Target, a DUF4219 domain-containing protein from Endopterygota: MGSSEEFKVPKLEENNYFPWSVKAKAALIQKQCWEAIDPGYSAPMSENENKVNQKALSFLLLSVSDNYLEDIGECEQAKSA

Starting design, a 66-residue minibinder: SSESQARLKKWAKEFPDDFRAIFAHLLSGGPGARELTRLLYRLGKAKSREEAEKILEEAREVIAAN

Backbone model:
């Protein structure tokens, strides 16, 4: 089985959190940063722990923000900006 | 949009422990995942620190209840 590929994680939405959670967890494990999420690091974090924590959060934020931020067909486009 | 993503990234830098707790709960599959997802959407639209703090307080309550 080919296992050296980049993980494809679906974007988190209201109705897909379980498949998202499974794949997001697997991706964090492959990136070696799952421990930053569960159980998390105790304060104060070392420099290395901070790096791993930021890596995990950055990845997870990207998996959320791409999906839900704009529905151009239904929202007022000129509302803020 | 890129503004909402930048805003989420800003709040995650300001409140890293809160974001970790939200994601830990989401990734554990616990109850309240739908509410936490909605709160993340709201955080992407929060335009002030005060608004973000209120949303994060709501998130802490969802996590504590579960």
């Amino acid at each position: 089985m080919g296992s050296s590929e980049e993980f494809k994680v679906p974007k988190l939405e209201e109705n897909n959190y379980f498949p998202w959670s499974v794949k997001a967890k697997a991706a964090l494990i492959q990136k070696q940063c799952w421990e930053a999420i569960d159980p998390g690091y105790s304060a104060p974090m070392s420099e290395n722990e901070n790096k791993v924590n930021q890596k995990a959060l950055s990845f997870l934020l990207l998996s959320v923000s791409d999906n839900y931020l704009e529905d151009i067909g239904e929202c007022e486009q000129a509302k803020s900006a | 949009s890129s503004e909402s993503q930048a805003r989420l990234k800003k709040w995650a830098k300001e409140f890293p422990d809160d974001f970790r707790a939200i994601f830990a709960h989401l990734l554990s599959g616990g109850p309240g995942a739908r509410e936490l997802t909605r709160l993340l959407y709201r955080l992407g639209k929060a335009k002030s620190r005060e608004e973000a703090e209120k949303i994060l307080e709501e998130a802490r309550e969802v996590i504590a209840a579960n």

The site was largely helical, with hydrophobic target residues such as Trp20, Trp34, Ile37, Leu60 and Leu61. Helix 2 of the starting binder covered these with Phe19, Arg20, Phe23, Ala24, Leu26 and Leu27. Helix 1 met target Ser65 through Gln5 and Leu8, while helix 3 lay against target Leu12, Glu14, Asn15, Tyr17 and Tyr68. All structures and binding effects described here were computed, not measured.

## Mutant 1: L8F

L8F, in helix 1, left predicted binding essentially unchanged. Leucine had rested against target Ser65, whereas phenylalanine reached Leu61, Val64 and Leu69. Binder Phe23 meanwhile lost contact with target Trp20, which may have offset the new hydrophobic packing. The starting design remained the incumbent, the best design so far.

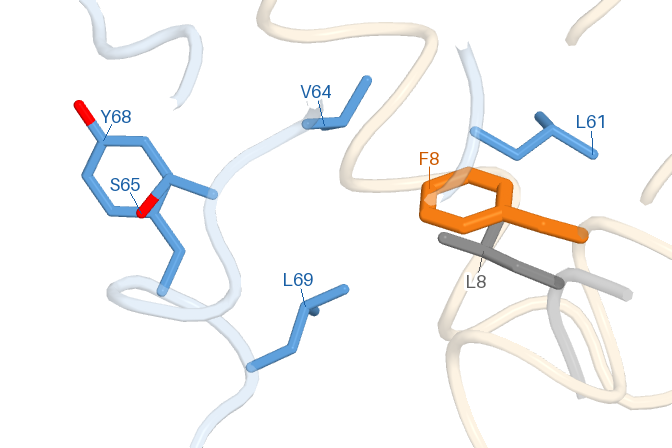
L8F, with the old side chain in gray, the new one in orange, and target Leu61, Val64, Ser65, Tyr68 and Leu69 in blue. Only one of the repeated predictions is pictured each time, with dashes for its possible hydrogen bonds; the discussion ignores those that don't recur across predictions.

## Mutant 2: S1M

S1M, at the binder's N-terminus, came out about level in the prediction and was not kept. Serine had only grazed target Glu70, and methionine found no lasting partner for its hydrophobic side chain.

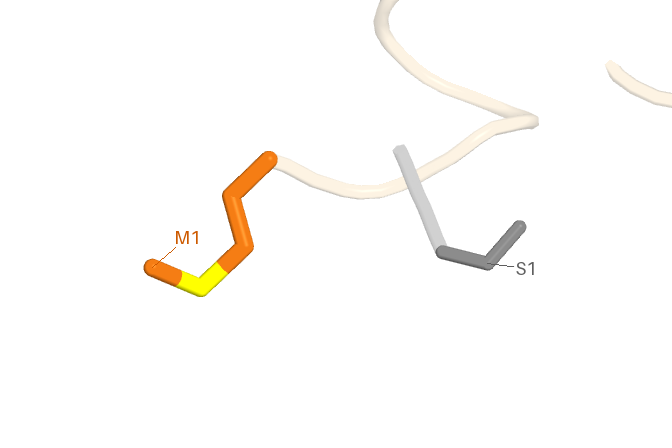
S1M, with the old binder superimposed on the new pose and no target residue near enough to draw.

## Mutant 3: Y41R

Y41R, in helix 3, came out far ahead in the prediction. Tyrosine had packed against target Tyr68, and arginine extended that contact to Leu69. Elsewhere, binder Ser2 and the backbone of Ser4 gained hydrogen bonds to target Glu70. Arginine plausibly suited this spot because its long stem can lie along hydrophobic residues while its positive tip complements an acidic neighborhood that includes target Glu14 and Asp71. This mutant became the incumbent.

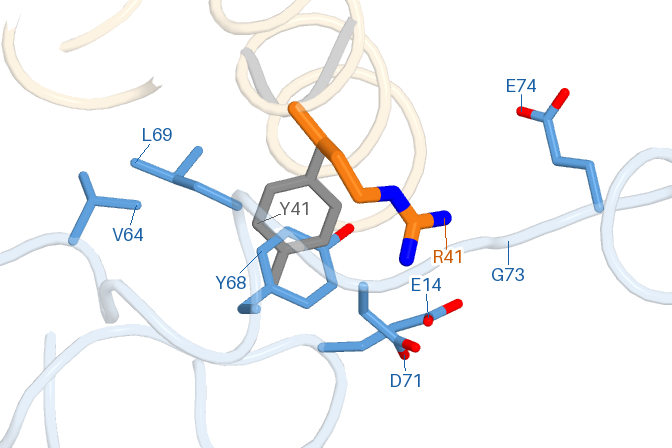
Y41R among target residues including Glu14, Tyr68, Leu69, Asp71 and Glu74.

## Mutant 4: T37N

The calculation disfavored T37N, in helix 3. Like threonine, asparagine touched target Leu12 and Tyr68 and hydrogen-bonded to Tyr68 through its backbone. It also added a bond to the backbone of target Glu13, while binder Arg34 stopped packing against Glu14. Taking a more polar side chain out of water beside Leu12 and Tyr68 may have cost more than the new hydrogen bonding repaid. Thr37 stayed.

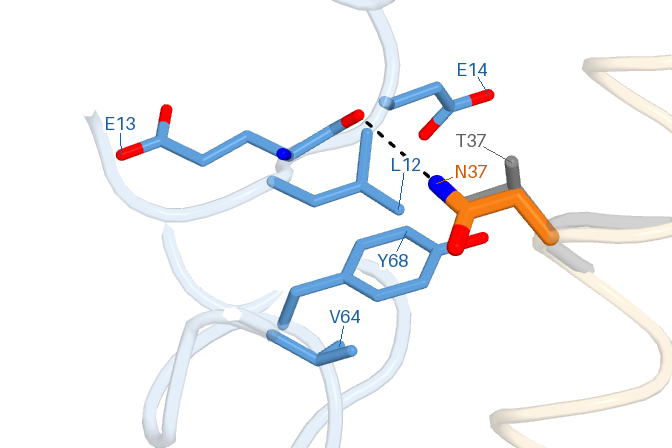
T37N beside target Leu12, Glu13, Glu14, Val64 and Tyr68.

## Mutant 5: S4F

S4F, in helix 1, sharply reduced predicted binding and was discarded. Serine had sat against target Leu69 and hydrogen-bonded to Glu70 through both backbone and side chain. Phenylalanine lay on target Val64, Ser65 and Asp66 instead, and binder Ser2 also let go of Glu70. A bulky ring with no hydroxyl apparently could not sustain the polar contacts at this end of the helix.

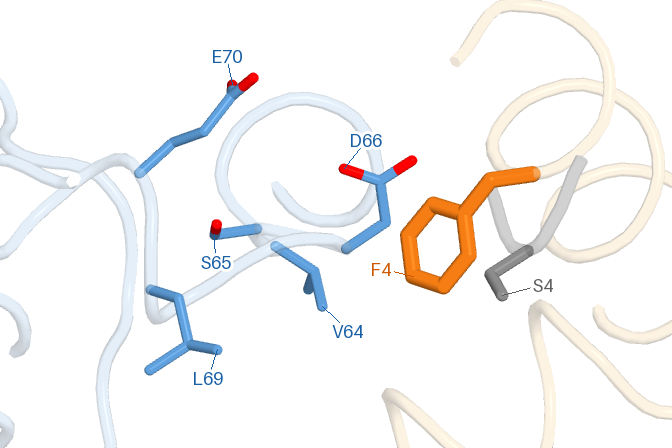
S4F with target Val64, Ser65, Asp66, Leu69 and Glu70.

## Mutant 6: L27I

With L27I, in helix 2, the design fell behind the incumbent in the prediction. Leucine had nestled among target Trp20, Ser21, Ala24, Trp34 and Leu60. Isoleucine kept the tryptophans and Leu60 but exchanged Ser21 and Ala24 for Lys25, and binder Ser2 lost its hold on target Glu70. Because the two side chains are similar in size and hydrophobicity, shape was the likely cause: isoleucine branches closer to the backbone. Leu27 was retained.

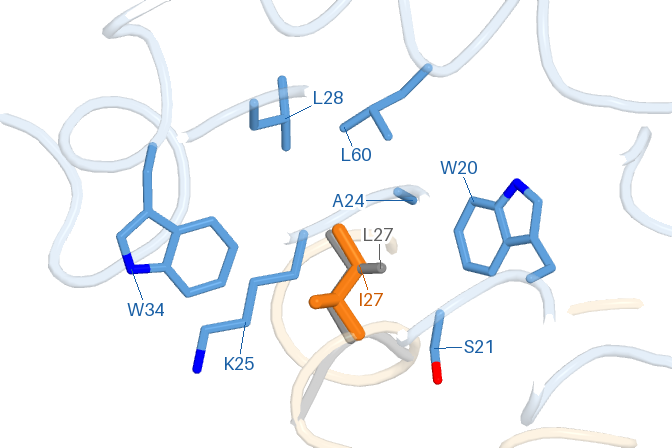
L27I among target Trp20, Ser21, Ala24, Lys25, Leu28, Trp34 and Leu60.

## Mutant 7: S4E

S4E was strongly disfavored by the calculation, so Ser4 stayed. Where serine had engaged target Leu69 and Glu70, glutamate made no stable contact. Binder Ser2 also lost target Glu70, and binder Gln5 lost its hydrogen bond to the Leu61 backbone. Repulsion from Glu70 may have contributed, but phenylalanine had also fared badly, suggesting that the shared problem was the loss of a small hydrogen-bond donor.

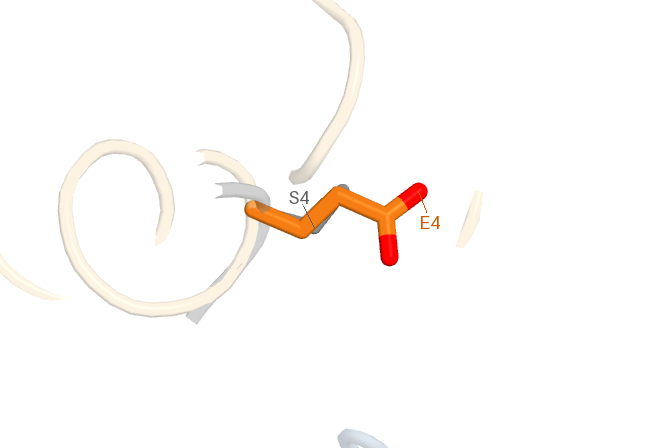
S4E, with the old binder overlaid on the new pose and no target residue close enough to show.

## Mutant 8: R41Q

R41Q came out far behind in the prediction and was dropped. Arginine had spanned target Tyr68 and Leu69. Glutamine kept Tyr68, gave up Leu69, and hydrogen-bonded to Asn67 and the Ser65 backbone. Binder Ser2 and Ser4 lost their packing against target Glu70 and Leu69, respectively. New hydrogen bonds from a shorter, neutral side chain seemed a poor substitute for arginine's reach and charge.

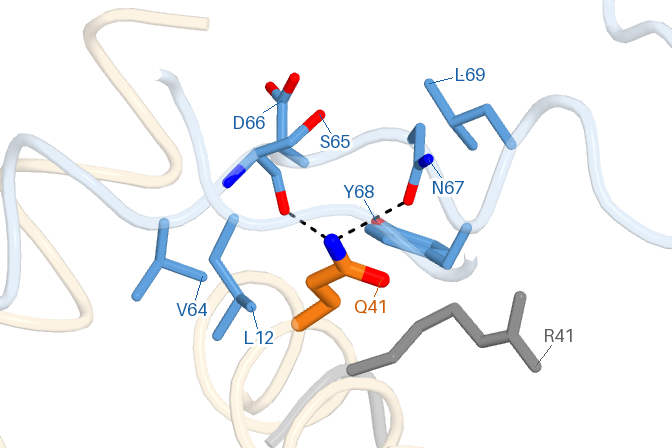
R41Q near target residues including Ser65, Asn67, Tyr68 and Leu69.

## Mutant 9: R41F

Predicted binding was greatly reduced by R41F. Phenylalanine preserved the contacts with target Tyr68 and Leu69 and added Glu13, yet binder Ser2 again lost target Glu70, and Ser4 its packing against Leu69. Covering Tyr68 and Leu69 was evidently not enough. With tyrosine, glutamine and phenylalanine all well behind arginine, a long, positively charged side chain looked important, and the incumbent kept Arg41.

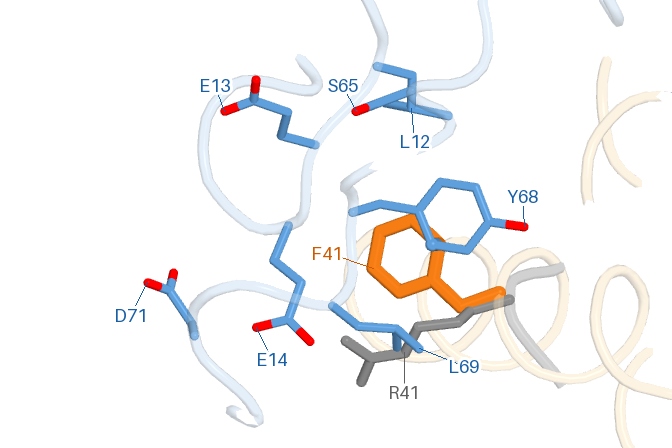
R41F with target residues including Glu13, Glu14, Tyr68, Leu69 and Asp71.

## Mutant 10: R34K

R34K, in helix 3, made no appreciable difference to predicted binding. Arginine had leaned on target Glu14, which lysine only brushed, while binder Lys45 gained contact with target Glu70. Close packing at position 34 appeared to matter little, and the incumbent stood.

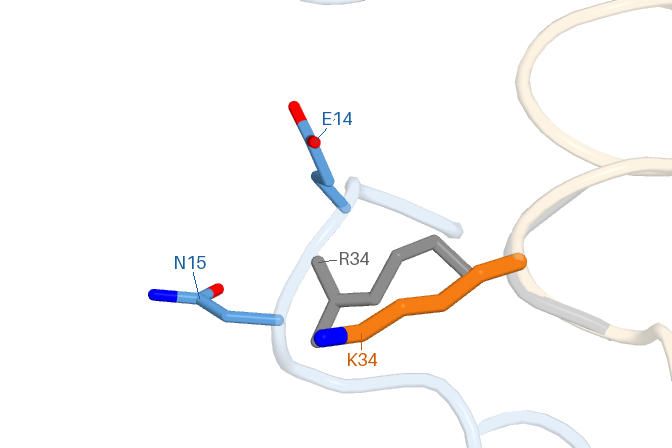
R34K beside target Glu14 and Asn15.

## Mutant 11: L8I

L8I reduced predicted binding and was not carried forward. In the incumbent, Leu8 bridged target Leu61 and Leu69, but isoleucine reached only Leu61. Binder Ser2 and the Ser4 backbone lost their hydrogen bonds to target Glu70, although binder Arg41 gained a salt bridge to Glu14. Since phenylalanine had reached Leu69 and been tolerated earlier, isoleucine's branching near the backbone may have been the difficulty.

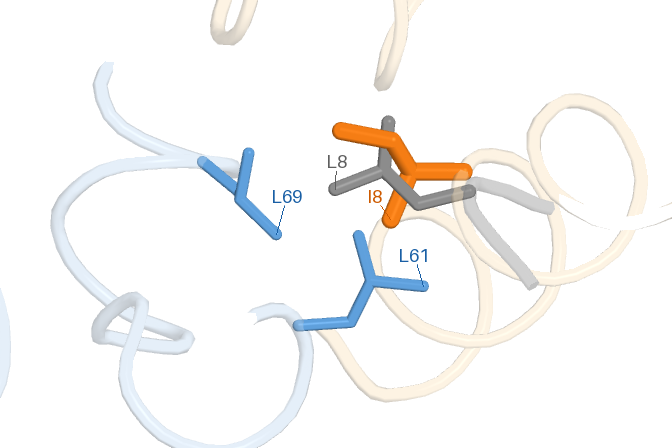
L8I next to target Leu61 and Leu69.

## Mutant 12: Q5M

The calculation favored Q5M, in helix 1. Glutamine had touched target Leu69 and hydrogen-bonded to the backbones of Leu61 and Val64. Methionine gave up those bonds and packed against both Leu61 and Leu69, while binder Lys45 gained hydrogen bonds to the backbones of target Leu69 and Glu70. A flexible nonpolar side chain probably matched this leucine-rich surface better than an amide did. The new incumbent carried Q5M and Y41R.

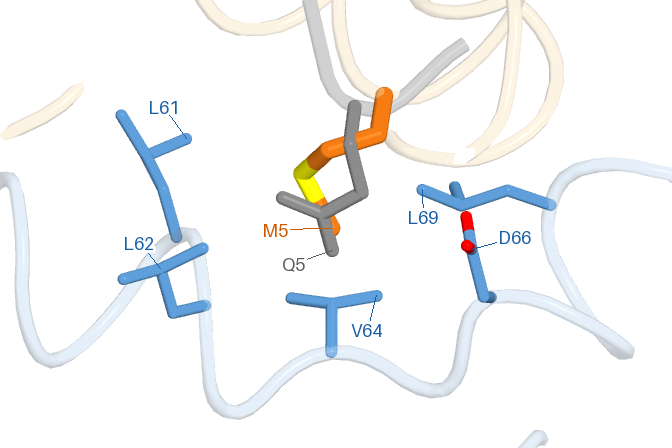
Q5M among target Leu61, Leu62, Val64, Asp66 and Leu69.

## Mutant 13: T37M

T37M improved predicted binding. Methionine kept threonine's contacts with target Leu12 and Tyr68 and stretched to Glu14 and Tyr17. Around target Glu14, binder Arg41 gained a salt bridge as Arg38 lost one, and Arg34 and Arg38 no longer packed there. Binder Ser1 also formed hydrogen bonds to target Glu70. Together with the asparagine result, this suggested that position 37 benefited more from nonpolar reach than from added polarity. T37M joined Q5M and Y41R in the incumbent.

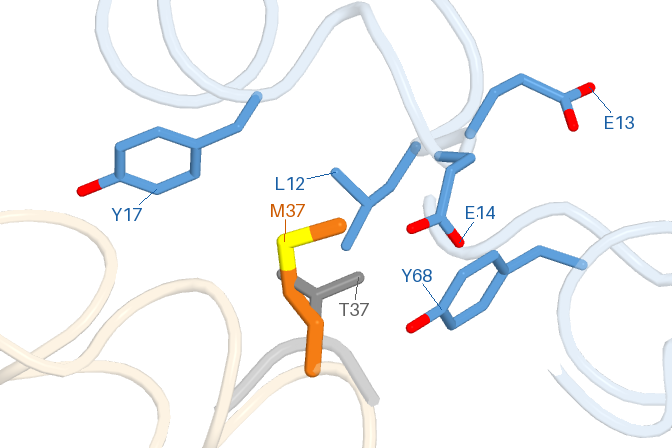
T37M with target Leu12, Glu13, Glu14, Tyr17 and Tyr68.

## Mutant 14: L8F

L8F, now made on the updated incumbent, was again neutral in the prediction. Phenylalanine added target Val64 to leucine's contacts with Leu61 and Leu69. Binder Ser1 lost target Glu70, while Ser4 gained packing there and a hydrogen bond to the Leu69 backbone. The ring seemed to fit without offering a net advantage, and Leu8 stayed.

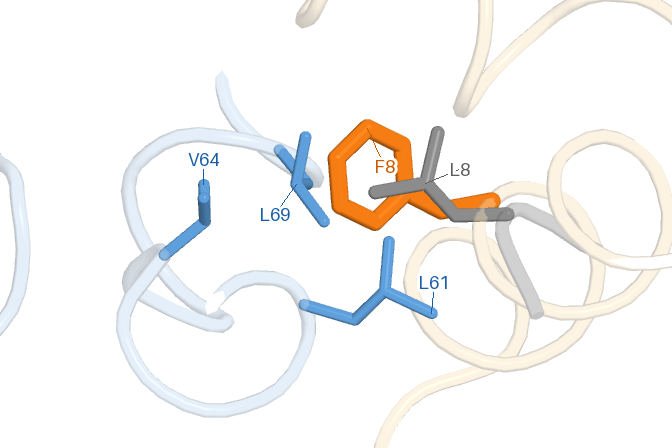
L8F against target Leu61, Val64 and Leu69.

## Mutant 15: R34H

The calculation barely distinguished R34H from the incumbent, which was retained. Arginine had formed a salt bridge with target Glu14 and a hydrogen bond to its backbone, whereas histidine only skimmed Glu14 and Tyr17. Binder Ser1 lost target Glu70, and Ser2 gained a bond to target Asp66. As with lysine, the result implied that Arg34's contacts were dispensable.

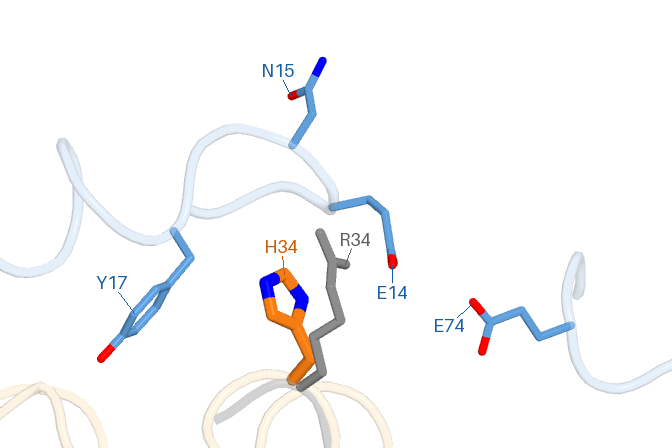
R34H near target Glu14, Asn15, Tyr17 and Glu74.

## Mutant 16: F19Y

Predicted binding held roughly steady with F19Y, in helix 2. Both rings rested on target Leu61, and the added hydroxyl found no hydrogen-bond partner on the target. Binder Ser2 took over from Ser1 at target Glu70. The mutation was not kept.

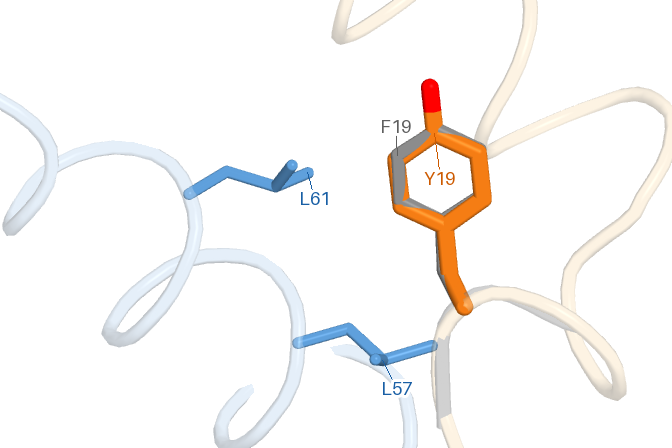
F19Y beside target Leu57 and Leu61.

## Mutant 17: R20Y

R20Y, in helix 2, came out behind in the prediction. Arginine had lain along target Ala36, Ile37 and Gly40, hydrogen-bonding to the backbones of Ile37 and Pro39. Tyrosine still touched Ile37 but turned to Asn53 and Leu57, bonding to the Asn53 backbone, and binder Ala24 lost target Ile37. Arginine's multiple donor groups probably served this stretch of backbone better than a lone hydroxyl could. Arg20 stayed.

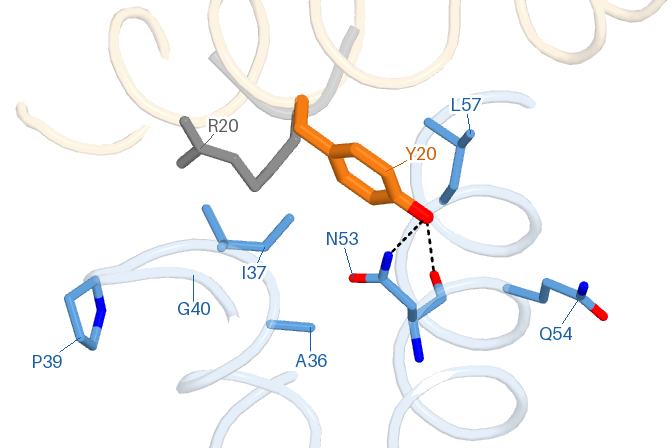
R20Y among target residues including Ala36, Ile37, Pro39, Gly40, Asn53 and Leu57.

## The final design

The best design overall carried Q5M, T37M and Y41R. It came out far ahead of the starting design in the prediction, with a confidently modelled interface.

Final sequence: SSESMARLKKWAKEFPDDFRAIFAHLLSGGPGARELMRLLRRLGKAKSREEAEKILEEAREVIAAN

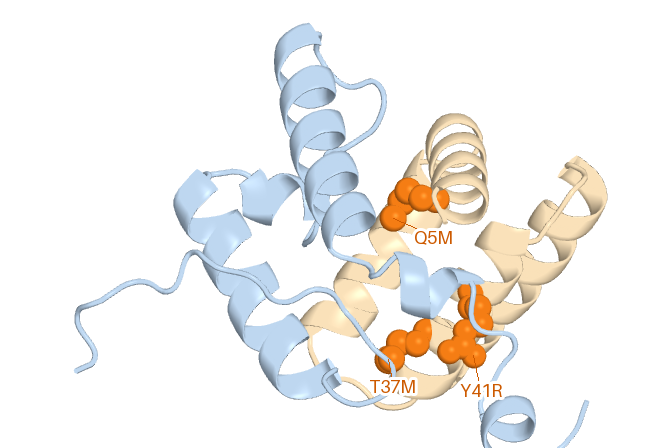
The final complex, with the target in pale blue, the binder in pale orange, and the side chains changed by Q5M, T37M and Y41R as orange spheres.

## What this target wants from a binder

The predictions favored well-fitted hydrophobic packing flanked by specific polar contacts. The largest gain came from arginine at binder position 41, which in the final model lay on target Tyr68 and Leu69, paired with Glu14, and bonded to the backbones of Tyr68 and Asp71. The calculation also preferred a small hydrogen-bonding serine at binder position 4, facing target Glu70, and arginine at position 20, facing the backbone of target Ile37 and Pro39.

For packing, it favored flexible, nonpolar methionine at binder position 5, against target Leu61, Val64 and Leu69, and at position 37, against target Leu12, Tyr17 and Tyr68. Leucine suited binder position 27 between the target's tryptophans, and either leucine or phenylalanine served at position 8. Binder Phe23 and Leu26 also covered target Trp20 but were never varied, while positions 1, 19 and 34 tolerated the mutations tried.

The predictions argued against a bulky or acidic residue at binder position 4, isoleucine at 8 or 27, tyrosine at 20, asparagine at 37, and the neutral side chains tried at 41, even when these brought new contacts of their own.